# Fitting a minibinder to a bacterial PilT domain

The binder covers a broad surface of its target, a bacterial PilT domain-containing protein, spanning several helices and exposed strand edges. The binder has 78 residues, with three helices and two short strands.

Target sequence: MYPAPLRDFLMELAAAGQFRAKWSDEIHDEWTRNVLKNRDDLTIEQLGRTKDLMNAAVPDSVVDGYSDLVPALALPDPDDRHVLAAAIVSASDAIVTFNLSDFPRKTVSQYDIEVLHPDDFIHHQFRLNNAGVIIAAQLLSSSFEKPA

Starting binder: RRLRLEFRSDEDYERWFREERERLAREYPERFPDPERIGPFYVPVALYVERTGEKISIEEAIELARLIASKFLVELLR

Predicted structure:
Amino acid sequence: MYPAPLRDFLMELAAAGQFRAKWSDEIHDEWTRNVLKNRDDLTIEQLGRTKDLMNAAVPDSVVDGYSDLVPALALPDPDDRHVLAAAIVSASDAIVTFNLSDFPRKTVSQYDIEVLHPDDFIHHQFRLNNAGVIIAAQLLSSSFEKPA
Amino acid sequence: RRLRLEFRSDEDYERWFREERERLAREYPERFPDPERIGPFYVPVALYVERTGEKISIEEAIELARLIASKFLVELLR
């Protein structure tokens, strides 16, 4: 299954005791639509299985109960407000995103939430626990022996 | 099963990371024409694909990882 490498990477970082990844069904829906736009050889059913595996791999990762907060938030793209609402309701420490401008730090920091590029996030994990992050990368590299 | 990897200093870690980026740029020049532009996020994905023998290419795995992990929330554990 194509998404297994990402799931296993996130699980090994979490198992090193550094962070818990969280997401919502809306976050899953958004990347699902984006993958389908870019890969017409993939199906919604395949990506649904990836979502299910991600949720199962990270206990308590699924955030809900934030929808009433969305109208009270302001972001450059109103369609990103669900992400910030989910972060607030779940008391998340950070939003990790490739598109930092979608989550202006002036706005987001009011809620004590940091906004990080994935490169900066991974770099911070290396500085906090070099052994943990390196072990996670090597575990991904070495522990995925094929089933016989 | 876990493997432990120790670095004696931040300098040892940075040297390993630089060497890994240079190797990836050499082995996958179409995806990584400049090693200085390989961010830390893509290194674990590339290592995973190489070690597991997954049928997708490194280029494809990086693209999928970028889309699937485009946004997520983080709770720091203490």
């Amino acid at each position: 299954m194509y998404p297994a490498p990402l799931r296993d990477f996130l699980m090994e970082l979490a198992a090193a005791g550094q962070f818990r990844a969280k997401w919502s069904d809306e976050i899953h829906d958004e990347w699902t639509r984006n993958v389908l736009k870019n890969r017409d050889d993939l199906t919604i059913e395949q990506l649904g299985r990836t979502k299910d595996l991600m949720n199962a791999a990270v206990p308590d990762s699924v955030v809900d109960g934030y929808s009433d907060l969305v109208p009270a938030l302001a972001l450059p793209d109103p369609d990103d407000r669900h992400v910030l609402a989910a972060a607030i309701v779940s008391a998340s420490d950070a939003i990790v995103t490739f598109n930092l401008s979608d989550f202006p730090r002036k706005t987001v920091s009011q809620y004590d939430i940091e906004v990080l590029h994935p490169d900066d996030f991974i770099h911070h994990q290396f500085r906090l626990n070099n052994a943990g992050v390196i072990i996670a990368a090597q575990l991904l590299s070495s522990s995925f022996e094929k089933p016989a | 099963r876990r493997l432990r990897l120790e670095f004696r200093s931040d300098e040892d870690y940075e040297r390993w990371f630089r060497e890994e980026r240079e190797r990836l740029a050499r082995e996958y020049p179409e995806r990584f024409p400049d090693p200085e532009r390989i961010g830390p996020f893509y290194v674990p994905v590339a290592l995973y694909v190489e070690r597991t023998g997954e049928k997708i290419s490194i280029e494809e795995a990086i693209e999928l990882a970028r889309l699937i992990a485009s946004k997520f929330l983080v709770e720091l554990l203490r």

All structures and binding outcomes here come from prediction, and none has been measured. Each variant changes the best design so far and is compared with it.

## The second strand and its tail

Problem: What happens when the binder's second strand takes F72H and L73I?

Solution: The pair brings a large predicted loss. Binder Phe72 originally rests against target Val96 and Phe121, and Leu73 against Lys22, Ala86, Ala87 and Ile95. No reliable pose emerges, so polar histidine and branched isoleucine are both suspects.

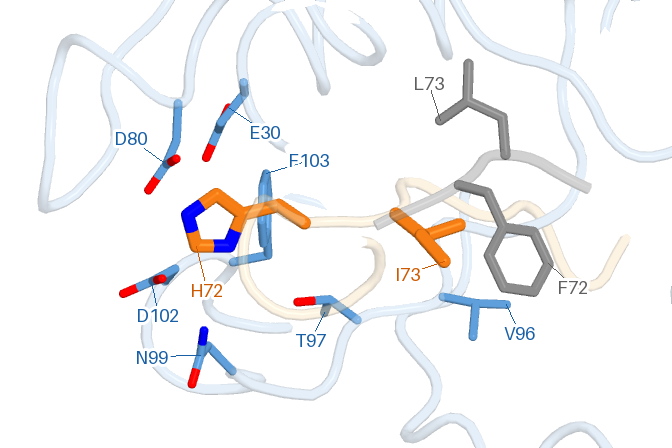
F72H and L73I, laid onto the earlier pose near target Val96, Thr97 and Phe103, with old side chains gray, new ones orange and target residues blue. Here and below, any dashes link polar atoms that lie close in one sampled model; only those that persist from model to model count as bonds in the text.

Problem: How does F72Y fare with R78L at the binder's tip?

Solution: Again the predicted loss is large, and the binder cannot be placed with confidence. Tyrosine may bury a hydroxyl beside target Val96 and Phe121. Binder Arg78 only grazes target Asp93, though its replacement could also contribute.

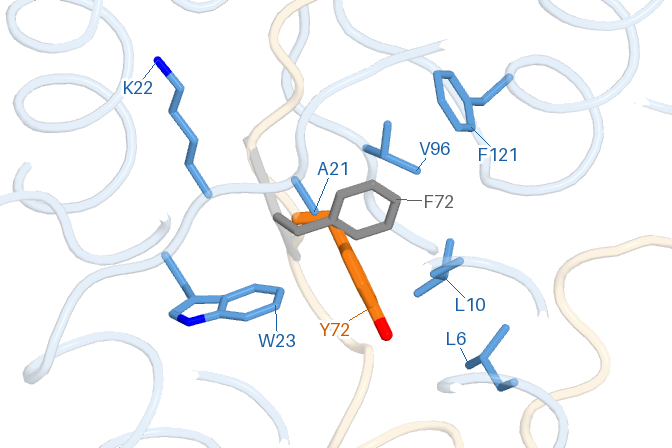
F72Y beside target Leu10, Val96 and Phe121.

Problem: What about K71N in the strand and L77H just beyond it?

Solution: This is a predicted loss. Binder Asn71 hydrogen-bonds to target Thr97 but gives up lysine's salt bridges to Glu30 and Asp80. Binder His77 retains most of leucine's contacts, making the missing charge the likelier cause.

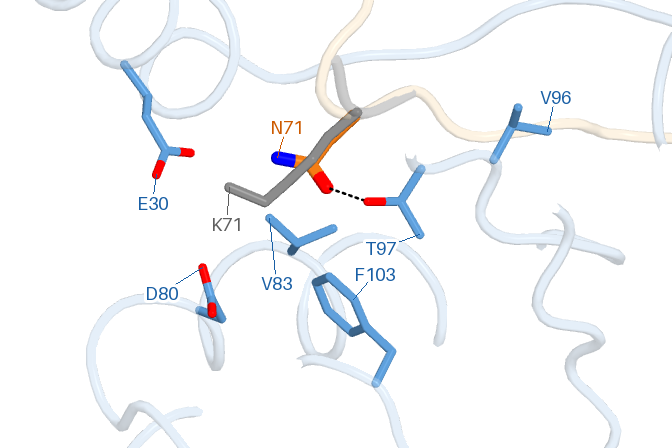
K71N near target Glu30, Asp80 and Thr97.

## The helices, loops and strand center

Problem: What does P40I do in the binder's second helix?

Solution: It gives a predicted loss. Proline lies against target Asp119 and Ile122, while isoleucine touches Ile122 and His123 and makes a backbone hydrogen bond to Asp119. These contacts do not explain the outcome.

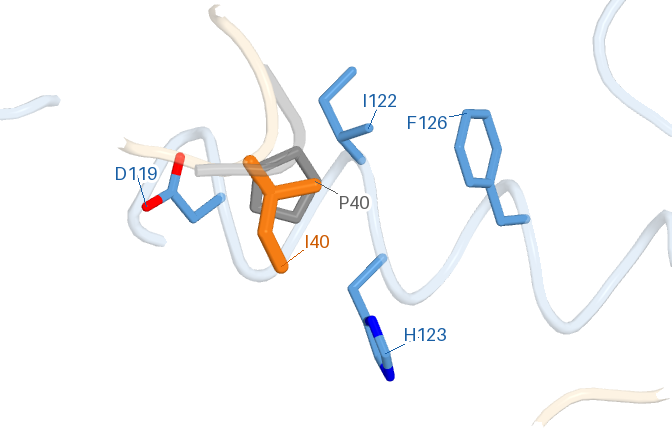
P40I beside target Asp119, Ile122 and His123.

Problem: How do R2E and F7V, near the binder's N-terminus, perform?

Solution: A loss is predicted. Binder Glu2 hardly reaches the target, and Val7 meets target Arg127, whereas phenylalanine only brushes Ile134. The whole pose moves, obscuring each change's role.

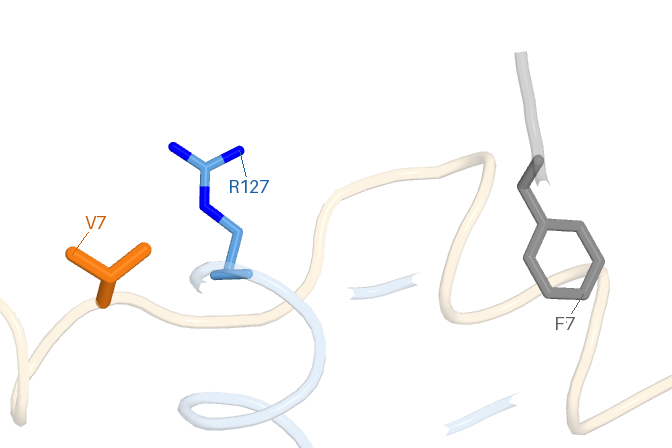
F7V near target Arg127, with the old binder laid onto the new pose.

Problem: What follows from E54S and I56L, between the second and third helices?

Solution: The prediction is essentially unchanged, and neither is kept. Binder position 54 has no lasting target contact either way. Leu56 loses isoleucine's contact with target Tyr2, which therefore seems dispensable.

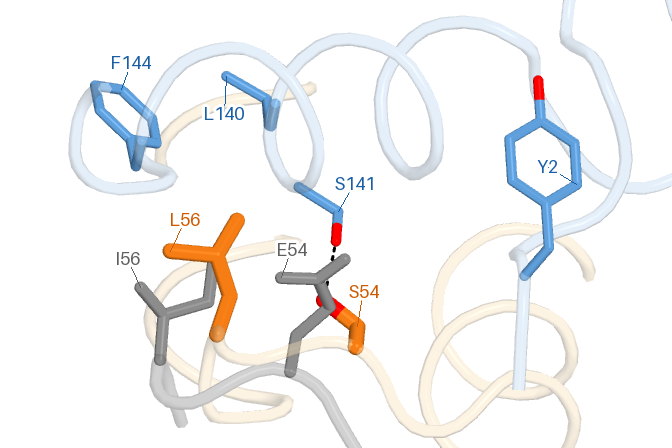
E54S and I56L near target Tyr2, Ser141 and Phe144.

Problem: What comes of V74R, midway along the second strand?

Solution: The result is a large predicted loss. Binder Val74 nestles against target Phe19 and Phe121 while its backbone pairs with Asp93 and Ala94. Arginine yields no dependable pose, probably because a long, charged side chain suits this hydrophobic site poorly.

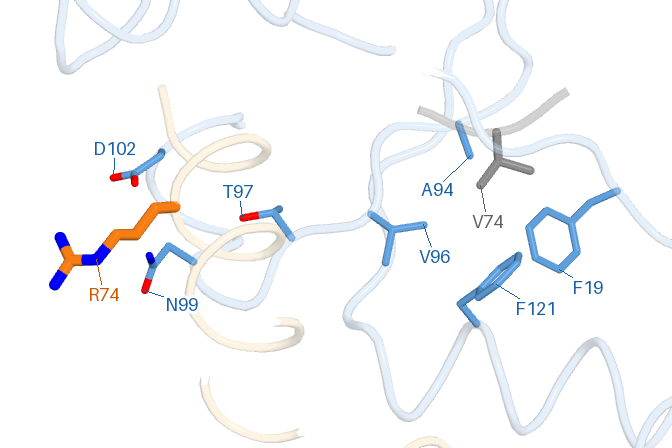
V74R, laid onto the earlier pose near target Phe19, Ala94 and Phe121.

## The second helix and its surroundings

Problem: What is the effect of P44L within the second helix?

Solution: A large predicted gain makes this the best design so far. Binder Leu44 keeps proline's contact with target Phe9 and also reaches Ile122, while binder Phe17 now meets target His123. Leucine probably fills the hydrophobic space better and may steady the helix.

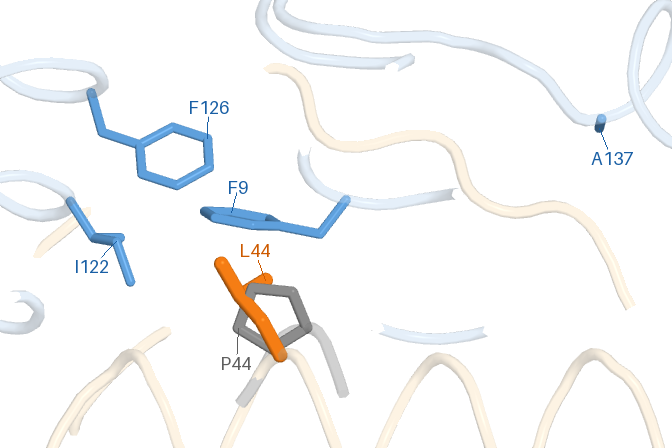
P44L between target Phe9 and Ile122.

Problem: How does L44A fare alongside E63L in the third helix?

Solution: Together they produce a large predicted loss. Binder Ala44 leaves target Phe9 and Ile122 for Val133, and the pose shifts. Position 63 has little contact before or after, which points toward the smaller side chain at 44 without proving it responsible.

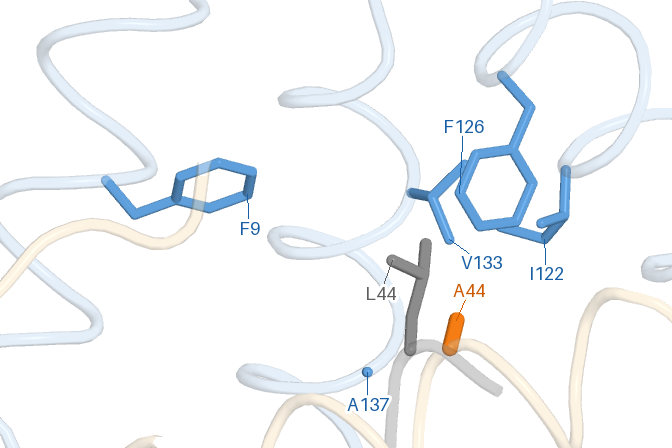
L44A near target Phe9, Ile122 and Val133.

## The first helix and outlying positions

Problem: What does Y13F do in the binder's first helix?

Solution: It causes a large predicted loss. The ring still lies against target His123 and Phe126, but the hydrogen bond to His123 disappears, as do contacts from binder Leu5 and Phe17. The hydroxyl appears to hold this region in position.

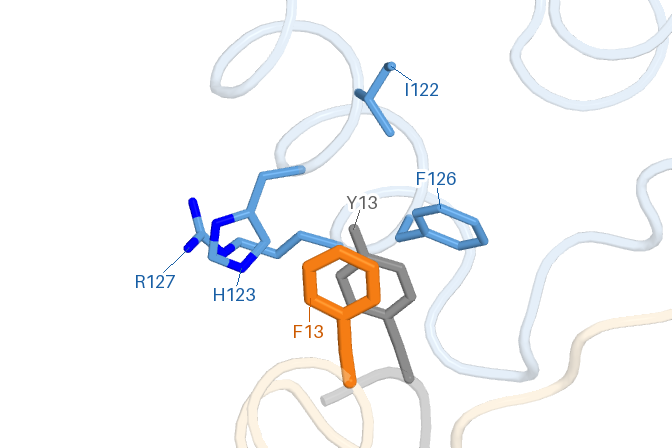
Y13F beside target His123 and Phe126.

Problem: What about L3M in the first strand with A69S in the third helix?

Solution: There is no clear predicted change, so neither carries forward. Binder position 3 touches the target only lightly with either residue. Ser69 loosens alanine's contact with target Leu6, apparently at little cost.

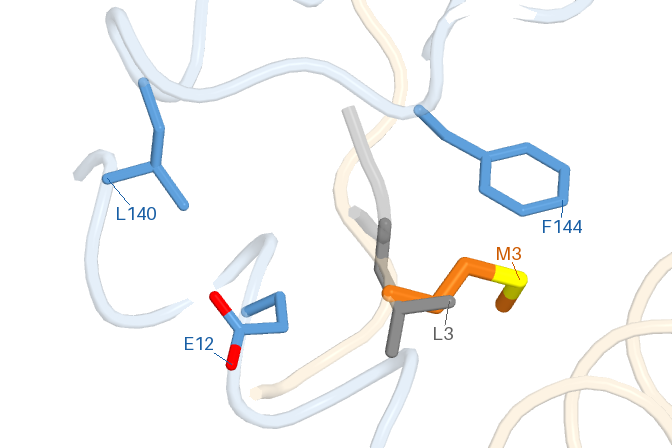
L3M near target Glu12, Leu140 and Phe144.

Problem: How do E14G in the first helix and L77M in the tail compare?

Solution: The prediction holds level, and both are set aside. Binder Gly14 forfeits a salt bridge to target Arg127. Met77 preserves the backbone bond to target Gln18 and adds contact with Gly17. The effects may be small or may cancel.

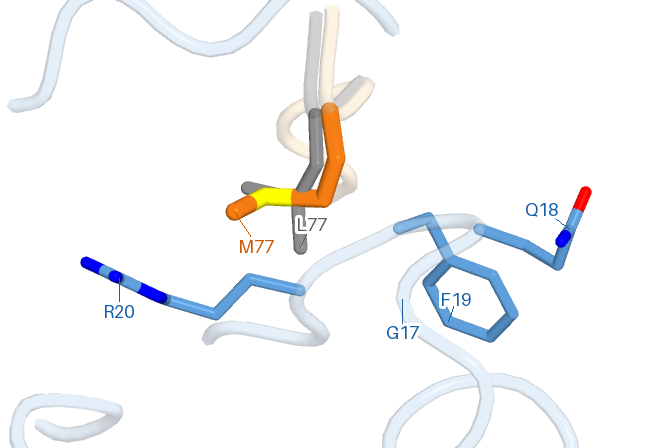
L77M beside target Gly17, Gln18 and Phe19.

Problem: What happens with F7M in the early loop and P40S in the second helix?

Solution: A large loss is predicted. Binder Met7 abandons phenylalanine's contact with target Phe126. Ser40 makes a backbone hydrogen bond to target Asp119 but loses proline's packing against Asp119, Ile122 and His123. Either lost contact could matter.

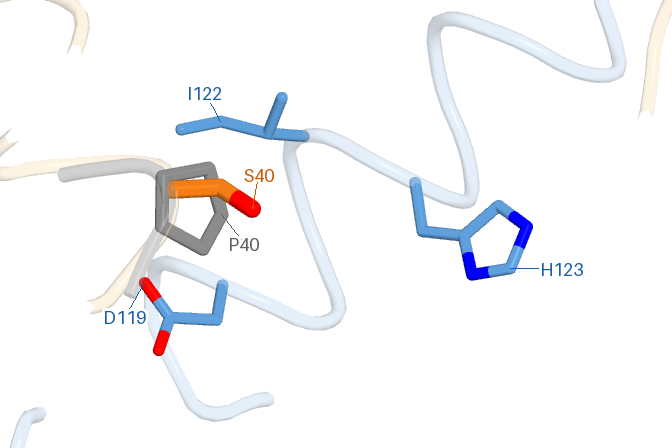
P40S near target Asp119, Ile122 and His123.

## The third helix and the opposite flank

Problem: What results from E60D and L64P in the third helix?

Solution: The predicted outcome is about even, and neither stays. Binder Asp60 trades a salt bridge with target Arg39 for a backbone hydrogen bond. Position 64 only skims target Val35 and Arg39 with either residue, perhaps explaining why even proline is tolerated.

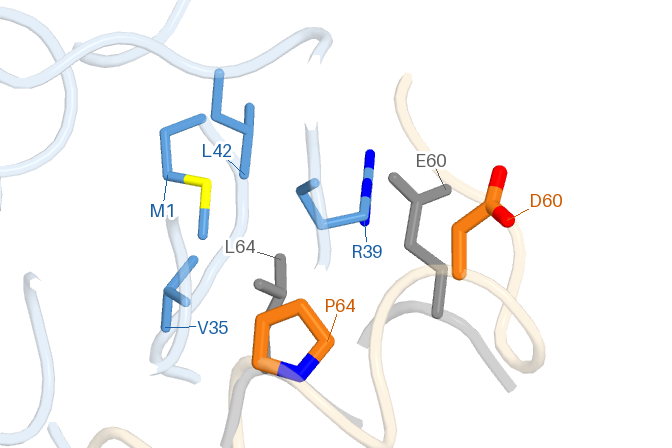
E60D and L64P near target Val35, Arg39 and Leu42.

Problem: What does F7M do alone?

Solution: It registers a predicted loss. Binder Met7 contacts target Ile134 instead of Phe126, and binder Leu5 also loses Phe126, suggesting that the aromatic ring organizes this patch. The loss is milder than with P40S included, so serine probably adds a cost.

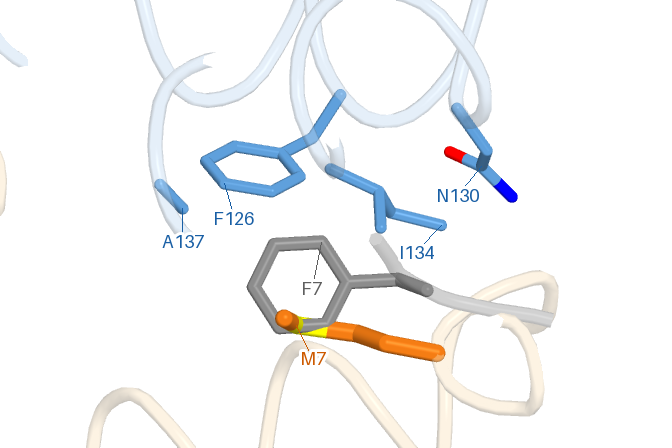
F7M near target Phe126 and Ile134.

Problem: How does P40I fare when paired with Y42E in the same helix?

Solution: This variant earns a predicted gain and becomes the best design so far. Binder Ile40 covers target Asp119, Ile122 and His123 as proline does, and position 42 has no persistent target contact either way, so the contacts offer little explanation. Since P40I alone gives a loss in the starting design, the difference may lie in Glu42, Leu44 or the combination.

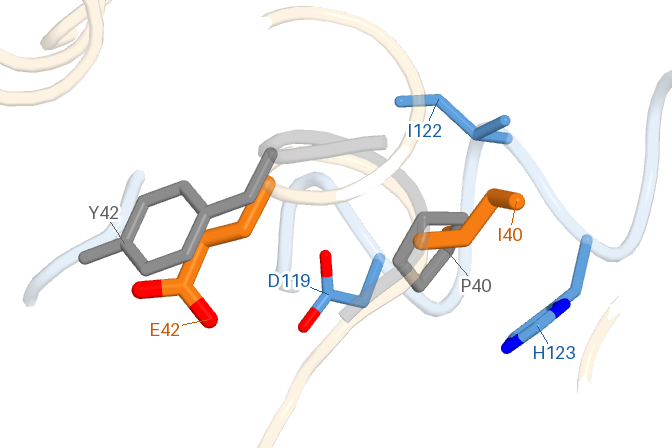
P40I and Y42E near target Asp119, Ile122 and His123.

## The binder's two ends

Problem: What happens when L3F accompanies Y13F?

Solution: The outcome is a predicted loss. Binder Phe3 loses the backbone hydrogen bond that Leu3 now makes with target Ile135, and Phe13 again lacks the bond to target His123. This fits a role for the hydroxyl, although L3F may contribute.

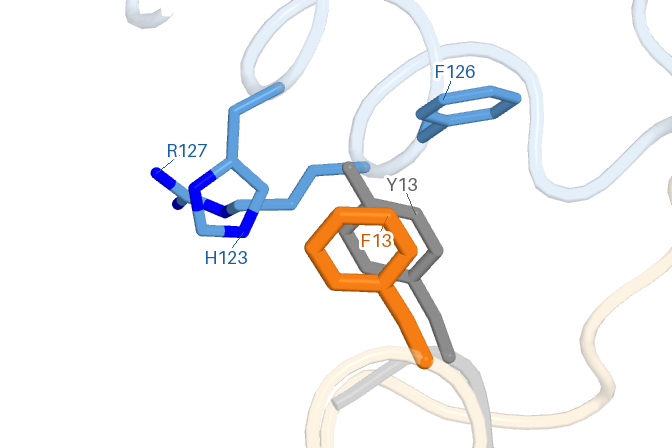
Y13F beside target His123, Phe126 and Arg127.

Problem: What does reversing a charge with E75R do in the second strand?

Solution: The prediction scarcely moves, and glutamate stays. Binder Arg75 loses the salt bridges to target Arg20 and Lys22 but keeps the backbone bond to Arg20 and the packing against Lys22. Strand pairing seems to matter more here than charge.

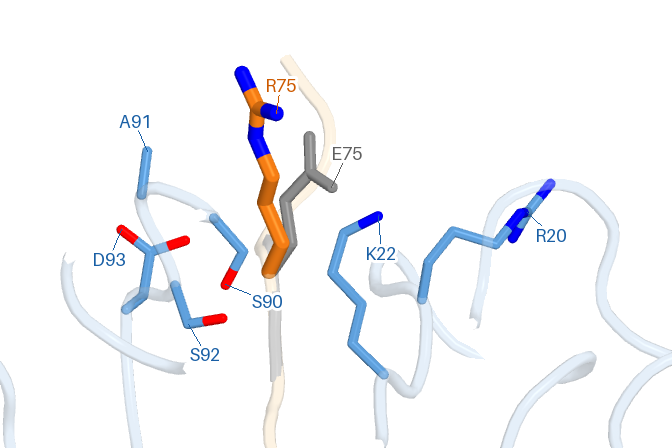
E75R near target Arg20 and Lys22.

## What this target wants

The best design overall carries P40I, Y42E and P44L, a large predicted gain over the start.

Final binder: RRLRLEFRSDEDYERWFREERERLAREYPERFPDPERIGIFEVLVALYVERTGEKISIEEAIELARLIASKFLVELLR

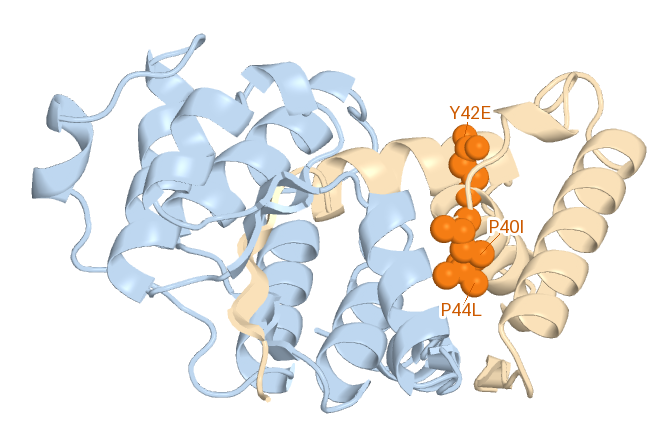
The final complex, target pale blue and binder pale orange, with side chains that differ from the start as orange spheres.

The predictions favor a binder strand whose backbone pairs with the target around Lys22 and Val96. It works best with hydrophobic Phe72, Leu73 and Val74, preceded by positively charged Lys71 facing target Glu30 and Asp80. Only Val74 is tested alone among these.

Elsewhere, they favor leucine at binder position 44 against target Phe9 and Ile122, tyrosine at 13 to hydrogen-bond with target His123, and aromatic Phe7 against target Phe126. Binder Ile40 is favored only in the company of Glu42 and Leu44.

The predictions argue against polar or charged groups on the strand's hydrophobic face, small side chains at binder positions 40 and 44, and removing the Tyr13 hydroxyl. The binder's salt bridges from Glu14, Glu60 and Glu75 appear more negotiable.